Side-chain changes in a minibinder against a DUF3219 family protein

The target is a DUF3219 family protein from Bacillaceae.

Target sequence: MISVIELNDYKLNITNFKEGTADNGKKKISFDFKVRSGEYNGVTTLLYEMTFYVRIPEKEEAFNATIFNYSTSFTNLYEENAIGDFHLELIQVY

Starting binder sequence: QTYLIWNPNSVIVRFEKDPEDIIDLTYKTFQELLDSLSIFSEEIKKHILQHADLLQRLDEKNQ

Computed backbone of the complex, before any changes:
Amino acid sequence: MISVIELNDYKLNITNFKEGTADNGKKKISFDFKVRSGEYNGVTTLLYEMTFYVRIPEKEEAFNATIFNYSTSFTNLYEENAIGDFHLELIQVY
Amino acid sequence: QTYLIWNPNSVIVRFEKDPEDIIDLTYKTFQELLDSLSIFSEEIKKHILQHADLLQRLDEKNQ
């Protein structure tokens, strides 16, 4: 089970990792991660890059990918210790 | 549970009560969602606005 992924050297602890192939033959991956309120600014700064050098240490893989799908669940962002749920889907680019 | 979903062709606000009771409000672009922002509760508005810069940029890059 893949539990860690790196986007531009930013380490994310992930769950529900899935990989596949898009219709054009490019690699596609999806995963979930949780972001605490104190981490939110760093994560959004990372996602602002939109395209990443992806590393998956447990598979010894690396490739460039861009955001294909992005979703978050609505949480109470004003509570101390609030946790945001993020889902990200990336598709390989050259 | 309520979700904000971006993909290349749409932005969706999804209201899911259970796997068989899902209501999607679908917008062609993030700007269209912003134009309809007043229909949402204050909590949902704040969440949408928190992601506005990112989603707007994703739309611009996808053009």
């Amino acid at each position: 089970m893949i539990s860690v992924i790196e986007l531009n050297d930013y380490k994310l602890n992930i769950t529900n990792f899935k990989e596949g192939t898009a219709d054009n033959g490019k690699k596609k991956i999806s995963f979930d991660f949780k972001v605490r309120s104190g981490e939110y600014n760093g994560v959004t700064t990372l996602l602002y890059e939109m395209t990443f050098y992806v590393r998956i240490p447990e598979k010894e893989e690396a490739f460039n990918a861009t955001i294909f799908n992005y979703s978050t669940s609505f949480t109470n962002l004003y509570e101390e210790n609030a946790i945001g749920d993020f889902h990200l889907e990336l598709i390989q680019v050259y | 549970q309520t979700y904000l979903i971006w993909n290349p062709n749409s932005v969706i606000v999804r209201f899911e009560k259970d796997p068989e009771d899902i209501i999607d409000l679908t917008y062609k672009t993030f700007q269209e969602l912003l134009d309809s922002l007043s229909i949402f509760s204050e909590e949902i508005k704040k969440h949408i606005l928190q992601h506005a810069d990112l989603l707007q940029r994703l739309d611009e890059k996808n053009q």

All structures and binding effects described here are computed predictions, not measurements.

Design 1 applies I5V+L55K to the starting binder, the initial baseline. Binder I5, on the first strand, rests against target S71, and binder L55, on the second helix, against target Y70. The design scores below the baseline and yields no reliable bound structure. Placing a charge where leucine met an aromatic ring may be costly, although the shorter side chain at position 5 could also contribute.

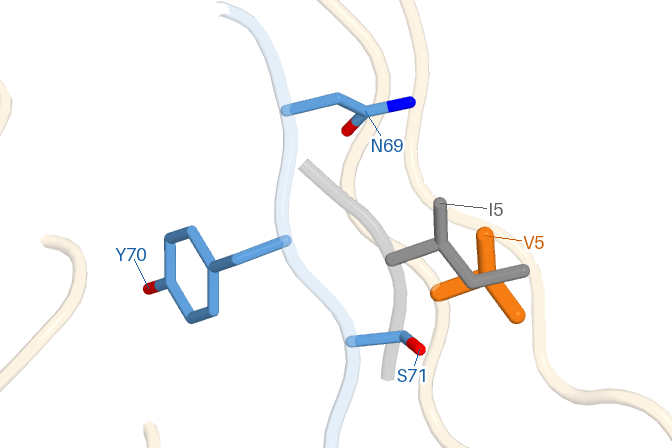
I5V is shown near target N69, Y70 and S71, with the old side chain gray, the new one orange and target residues blue. Each close-up shows one of several predicted models, with close polar atoms joined by dashes; the text counts only contacts that most of the models share.

Design 2 carries I48M+K61W, both on the second helix. Binder I48 contacts target F74, while K61 lies against target M50 and hydrogen-bonds to target T51. Predicted affinity is essentially unchanged, and neither change is kept. Methionine still meets F74, and tryptophan retains M50 without the T51 bond, suggesting that this bond is dispensable.

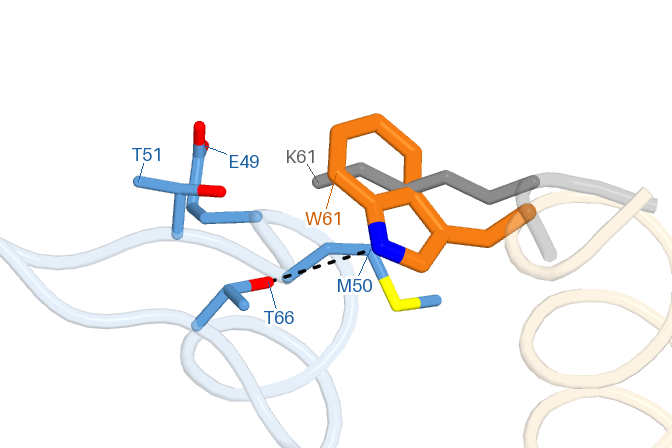
K61W is shown with target E49, M50, T51 and T66.

Design 3 combines L4F+N7D+R57M. Binder L4 pairs its backbone with target T72 and touches target F74, N7 only grazes target F68 and N69, and R57 lies along target Y48 and M50. The result is a predicted loss. The new residues keep these contacts, but binder H47 loses its hydrogen bond to T72. The contacts do not reveal which change is responsible.

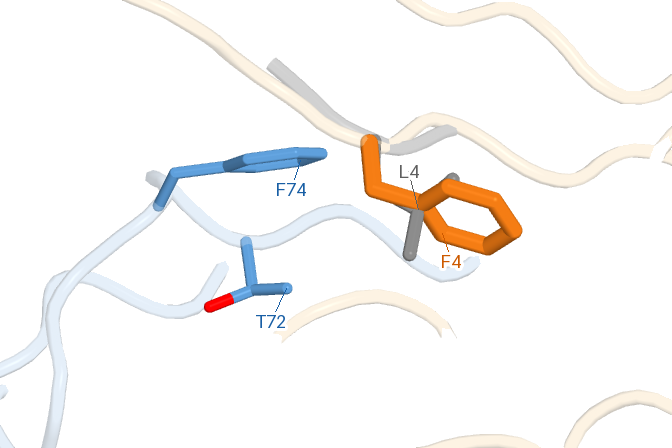
L4F is shown beside target T72 and F74.

In design 4, Q1Y+T2W+K61M alters both ends of the binder. Q1 hydrogen-bonds to target S73, T2 pairs its backbone with target F74, and K61 meets target M50 and T51. Predicted affinity is lower, and the binder cannot be placed with confidence. Two bulky rings may disturb the strand pairing, though their effect is not separated from that of K61M.

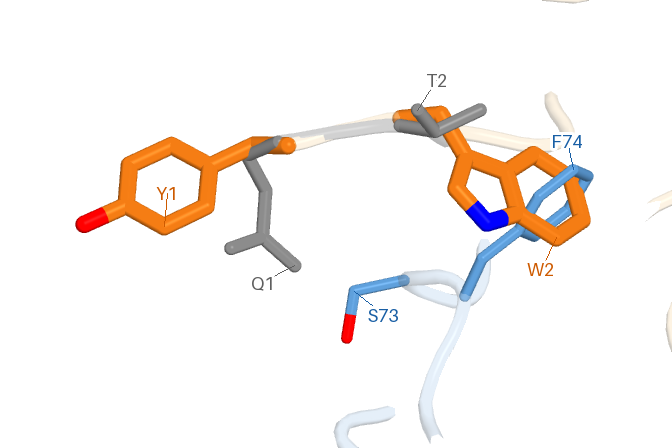
T2W and Q1Y are overlaid on the earlier design's pose, near target S73 and F74.

Design 5 makes the single change L58Q, at a helix residue that sits against target M50 and I67. It scores below the baseline. Glutamine keeps M50 but loses I67, and contacts also shift at binder W6 and R57. A polar amide is probably a poor substitute for leucine against these two nonpolar side chains.

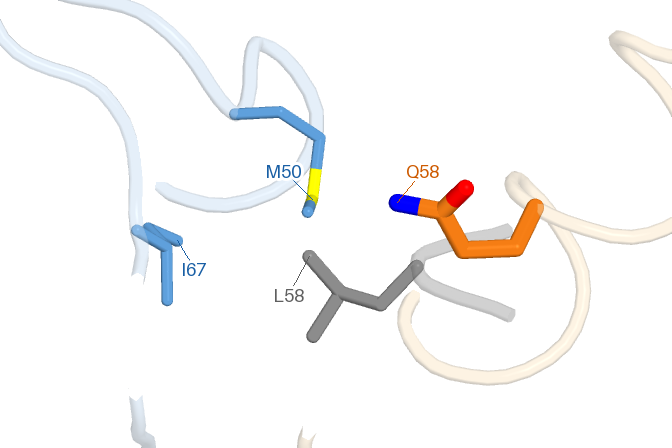
L58Q is shown with target M50 and I67.

Design 6 introduces L54F one helical turn away, where leucine touches target L47 and Y70. It scores about level with the baseline and is not kept. The ring additionally reaches target Y48, M50 and I67, while the hydrogen bond from binder H47 to target T72 disappears. Broader contact alone does not raise predicted affinity here.

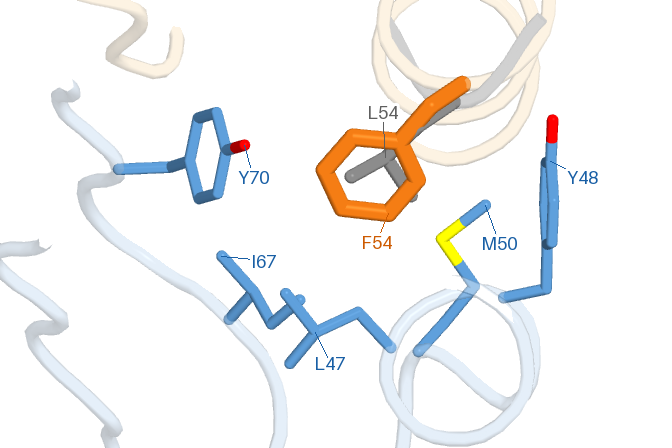
L54F is shown among target L47, Y48, M50, I67 and Y70.

Design 7 carries L4K+H51L. Binder L4 lies by target T72 and F74, while H51 nestles among target Y40, Y70, T72 and F86 and hydrogen-bonds to both tyrosines. The predicted loss is large, and no dependable complex emerges. Leucine cannot make the histidine's side-chain hydrogen bonds, and lysine brings a charge next to F74. Either could account for the loss.

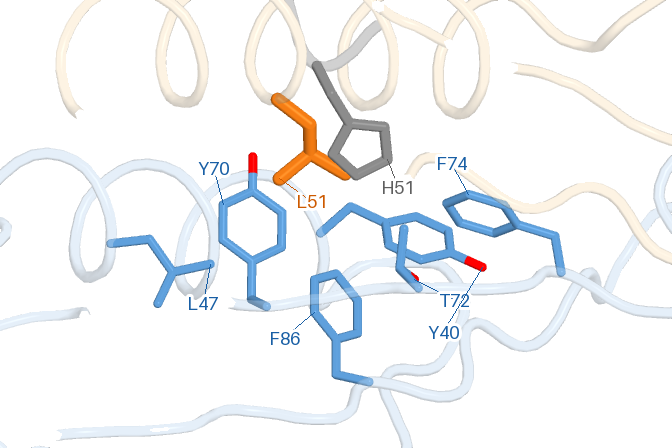
H51L is shown among target Y40, Y70, T72, F86 and their neighbors.

In design 8, Y3F removes the hydroxyl from a binder strand residue that leans on target S73. Predicted affinity stays about the same, and the baseline keeps tyrosine. Phenylalanine holds the same contact, so the ring appears sufficient for it.

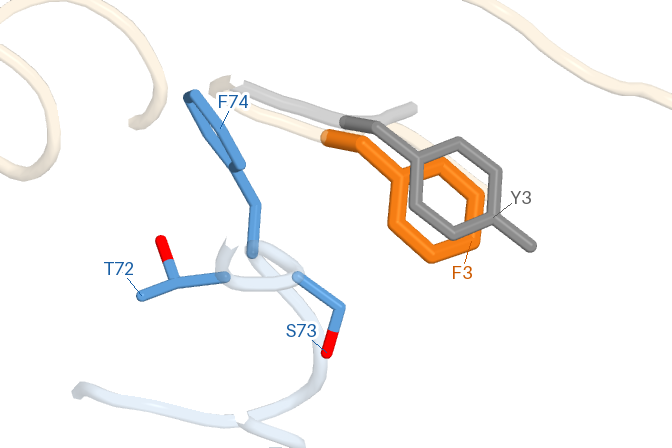
Y3F is shown beside target T72, S73 and F74.

Design 9 makes Q1K+N7T on the same strand. Binder Q1 hydrogen-bonds to target S73, and N7 has only marginal contact with target F68 and N69. There is no clear predicted gain or loss, so the baseline stands. Lysine exchanges the S73 bond for a salt bridge to target D85, threonine remains peripheral, and binder W6 loses a backbone hydrogen bond to N69. The new charge pair may simply offset the lost bonds.

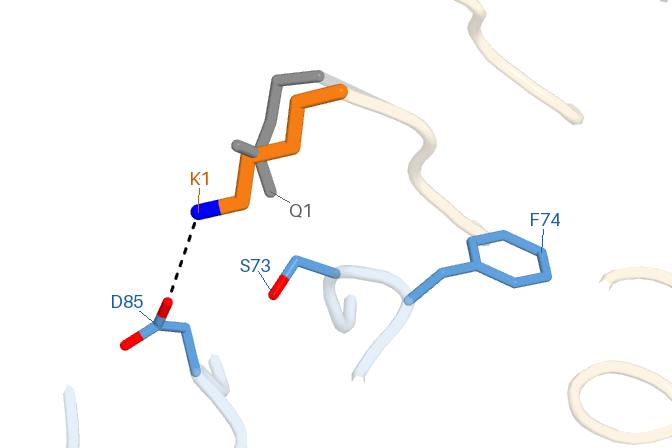
Q1K is shown with target S73, F74 and D85.

Design 10 combines N7L+L54R+L55P. Binder N7 is at the fringe of the interface, whereas L54 contacts target L47 and Y70, and L55 also meets Y70. The design scores far below the baseline, and its placement is uncertain. Proline tends to disrupt a helix, and arginine introduces charge into a hydrophobic contact, making both plausible causes.

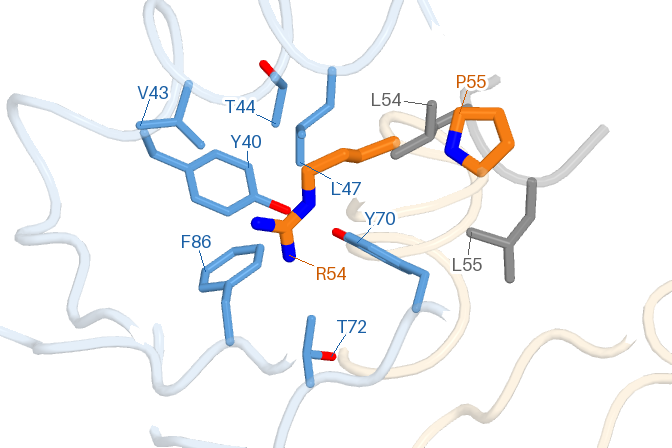
L54R and L55P are overlaid on the earlier design's pose, near target residues including Y40, L47 and Y70.

Design 11 carries L4W+W6F. Binder L4 and W6 form backbone hydrogen bonds with target T72 and Y70 and lie against target F74 and F68, respectively. Predicted affinity is much lower, with no trustworthy bound arrangement. Crowding at position 4 or a smaller ring at position 6 might unsettle the strand pairing.

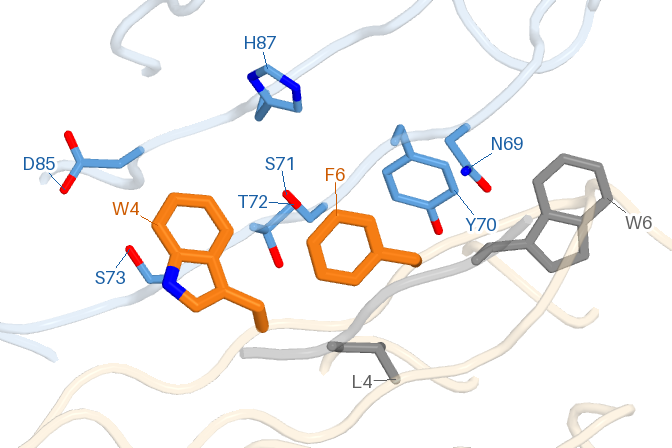
L4W and W6F are shown along target N69 through S73, with target D85 and H87.

Design 12 makes K46V, at a binder helix residue that reaches target Y78. It scores about the same as the baseline and is not adopted. Valine makes no persistent contact with the target, which suggests that the lysine's contact contributes little.

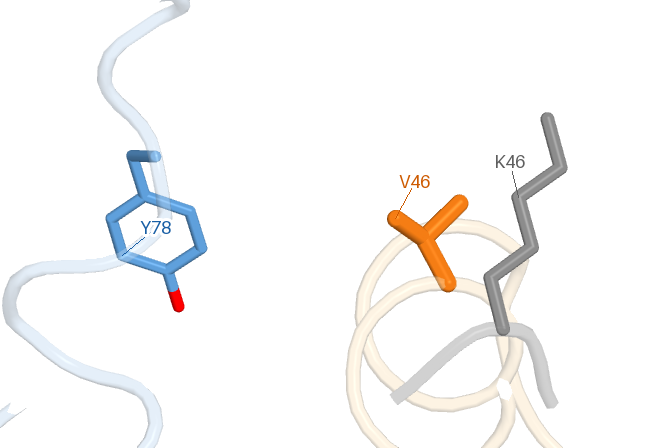
K46V is shown near target Y78.

Design 13 introduces H47L+K61R on the second helix. Binder H47 hydrogen-bonds to target T72 and touches target F74, while K61 contacts target M50 and bonds to target T51. The pair gives a predicted gain and becomes the baseline. Leucine gives up the T72 bond but stays against F74. Arginine keeps M50 and, in place of T51, hydrogen-bonds to target T66 and the backbone of target I67. A nonpolar partner may suit the F74 ring, and arginine's guanidinium offers more hydrogen-bond donors than lysine, but neither change is tested alone.

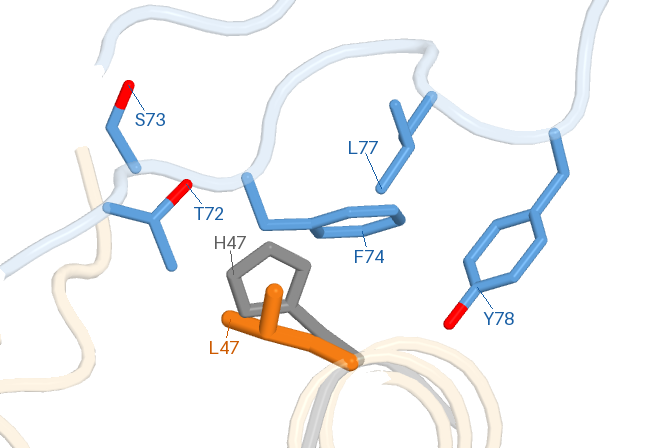
H47L is shown with target T72, S73, F74, L77 and Y78.

Design 14 adds Y3W+I44D+L54F. In the baseline, binder Y3 touches target S73, I44 has no stable target contact, and L54 meets target L47, Y48 and Y70. The design scores above the baseline, and all three changes are carried forward. Tryptophan spreads across target S71, T72, S73 and D85, and aspartate touches target F74. Phenylalanine adds target M50 and a backbone hydrogen bond to Y48. Binder D53 also gains a bond to Y48, while binder I5, Q50 and H51 lose interactions with target S71, Y40 and Y70, respectively. Wider aromatic coverage may help, but L54F alone is neutral in design 6, so the gain probably involves the other changes or the new background.

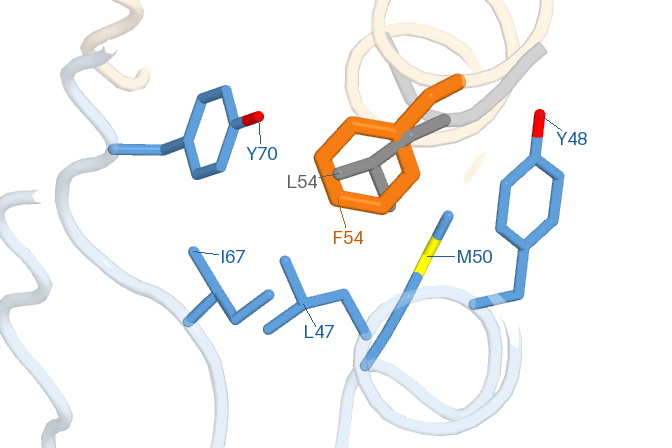
L54F is shown with target L47, Y48, M50, I67 and Y70.

Design 15 carries V13W+D53L. Binder V13, on the second strand, scarcely reaches target F74, and D53, on the second helix, rests against target Y48 and hydrogen-bonds to it. A large predicted loss follows, and the complex is poorly defined. Leucine cannot keep that side-chain bond, and tryptophan may not fit the space valine occupied. The two effects cannot be separated.

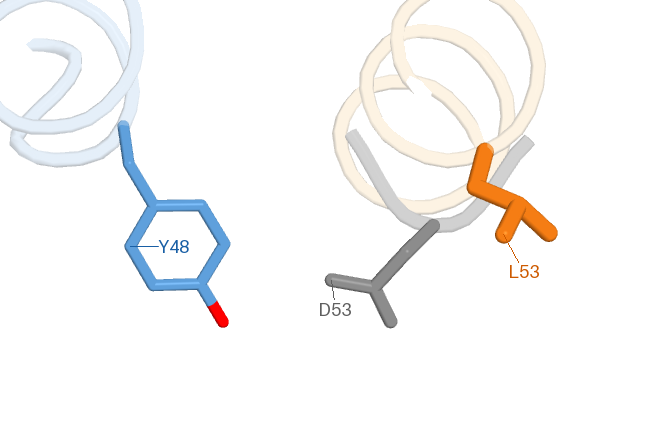
D53L is shown beside target Y48.

Design 16 makes W3F+F54L+R61K. Binder W3 covers target S71 through S73 and D85, F54 contacts target L47, Y48, M50 and Y70, and R61 bonds to target T66 and I67. Predicted affinity is lower. Phenylalanine retains only S73, leucine loses M50 and the backbone bond to Y48, and lysine bonds to target T51 and T66 but not I67. Among other shifts, binder N7 and D53 lose their hydrogen bonds to the target. Reduced reach across the three sites together is a likely explanation.

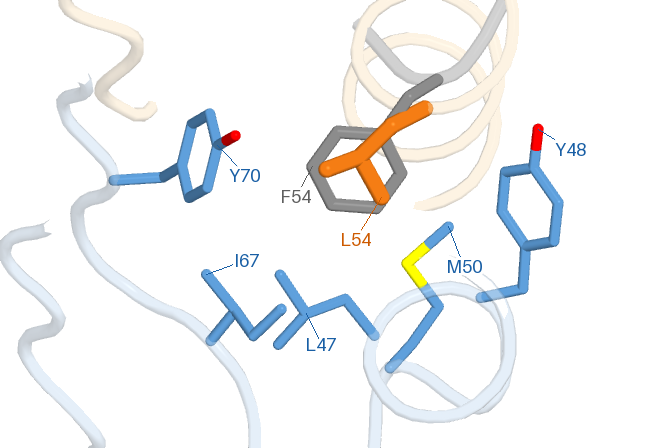
F54L is shown among target L47, Y48, M50, I67 and Y70.

In design 17, L58M replaces the binder leucine that lies against target M50 and I67. It scores below the baseline. Methionine keeps both partners, so the contacts do not explain the loss. Together with L58Q, the result suggests that leucine's branched shape matters as well as its nonpolar character.

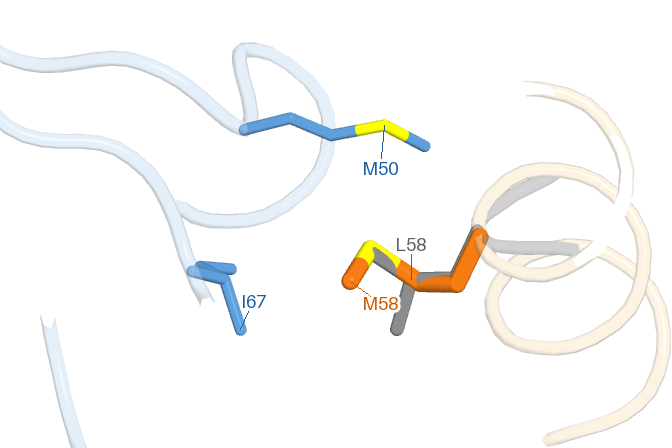
L58M is shown with target M50 and I67.

Design 18 introduces L55F, at the binder helix residue that rests on target Y70. Predicted affinity is higher, and this design becomes the baseline. Phenylalanine has the same partner, so the gain may reflect a closer fit between two aromatic rings. That reading is consistent with the losses in the designs containing L55K or L55P.

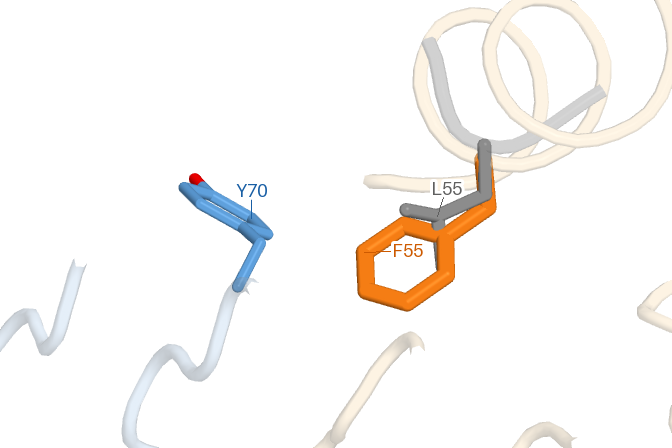
L55F is shown beside target Y70.

Design 19 applies W3Y+L47H, restoring two starting residues. Binder W3 spans target S71 through S73 and D85, and binder L47 touches target F74 and N76. The design scores far below the baseline and has no reliable placement. A smaller ring and a more polar neighbor for F74 may both contribute. Because the starting binder is modelled in a complex with both residues, their effect probably depends on the surrounding changes.

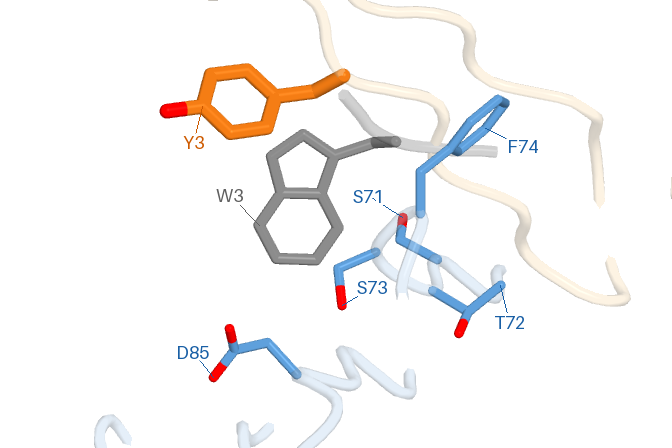
W3Y is overlaid on the earlier design's pose, near target S71 through F74 and D85.

The best design overall is design 18, which carries Y3W+I44D+H47L+L54F+L55F+K61R. Its predicted affinity is far higher than that of the starting binder, and its interface is modelled with confidence.

Final binder sequence: QTWLIWNPNSVIVRFEKDPEDIIDLTYKTFQELLDSLSIFSEEDKKLILQHADFFQRLDERNQ

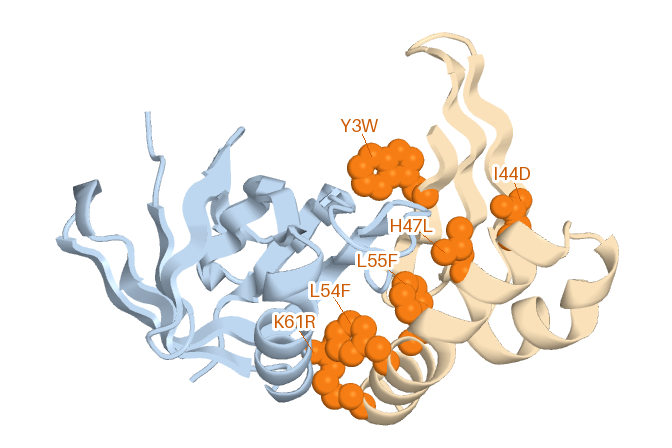
The whole final complex is shown with the target pale blue, the binder pale orange and side chains that differ from the start as orange spheres.

The predictions favor a binder that pairs a strand with the target's Y70 to F74 segment and lays a helix alongside it. Binder T2, L4 and W6 supply the backbone pairing, and tryptophan at position 3 covers more of the target than tyrosine or phenylalanine. On the helix, nonpolar binder L47 and I48 meet target F74, and binder F54 spans target L47, Y48, M50 and Y70. Single changes give the clearest support to phenylalanine at 55, against target Y70, and leucine at 58, against target M50 and I67. Polar residues flank this patch, with binder D53 bonding to target Y48 and binder R61 to target T66 and I67. Support for binder W3, D44, L47, D53, F54 and R61 comes only from combined changes.

The predictions tolerate valine at binder position 46 and methionine at 48, but disfavor glutamine or methionine at 58. With less certainty about individual causes, they also argue against charge or extra bulk at 4, positive charge at 54 or 55, proline within the helix, tryptophan at 2 or 13, a smaller ring at 6, and leucine in place of binder H51 or D53.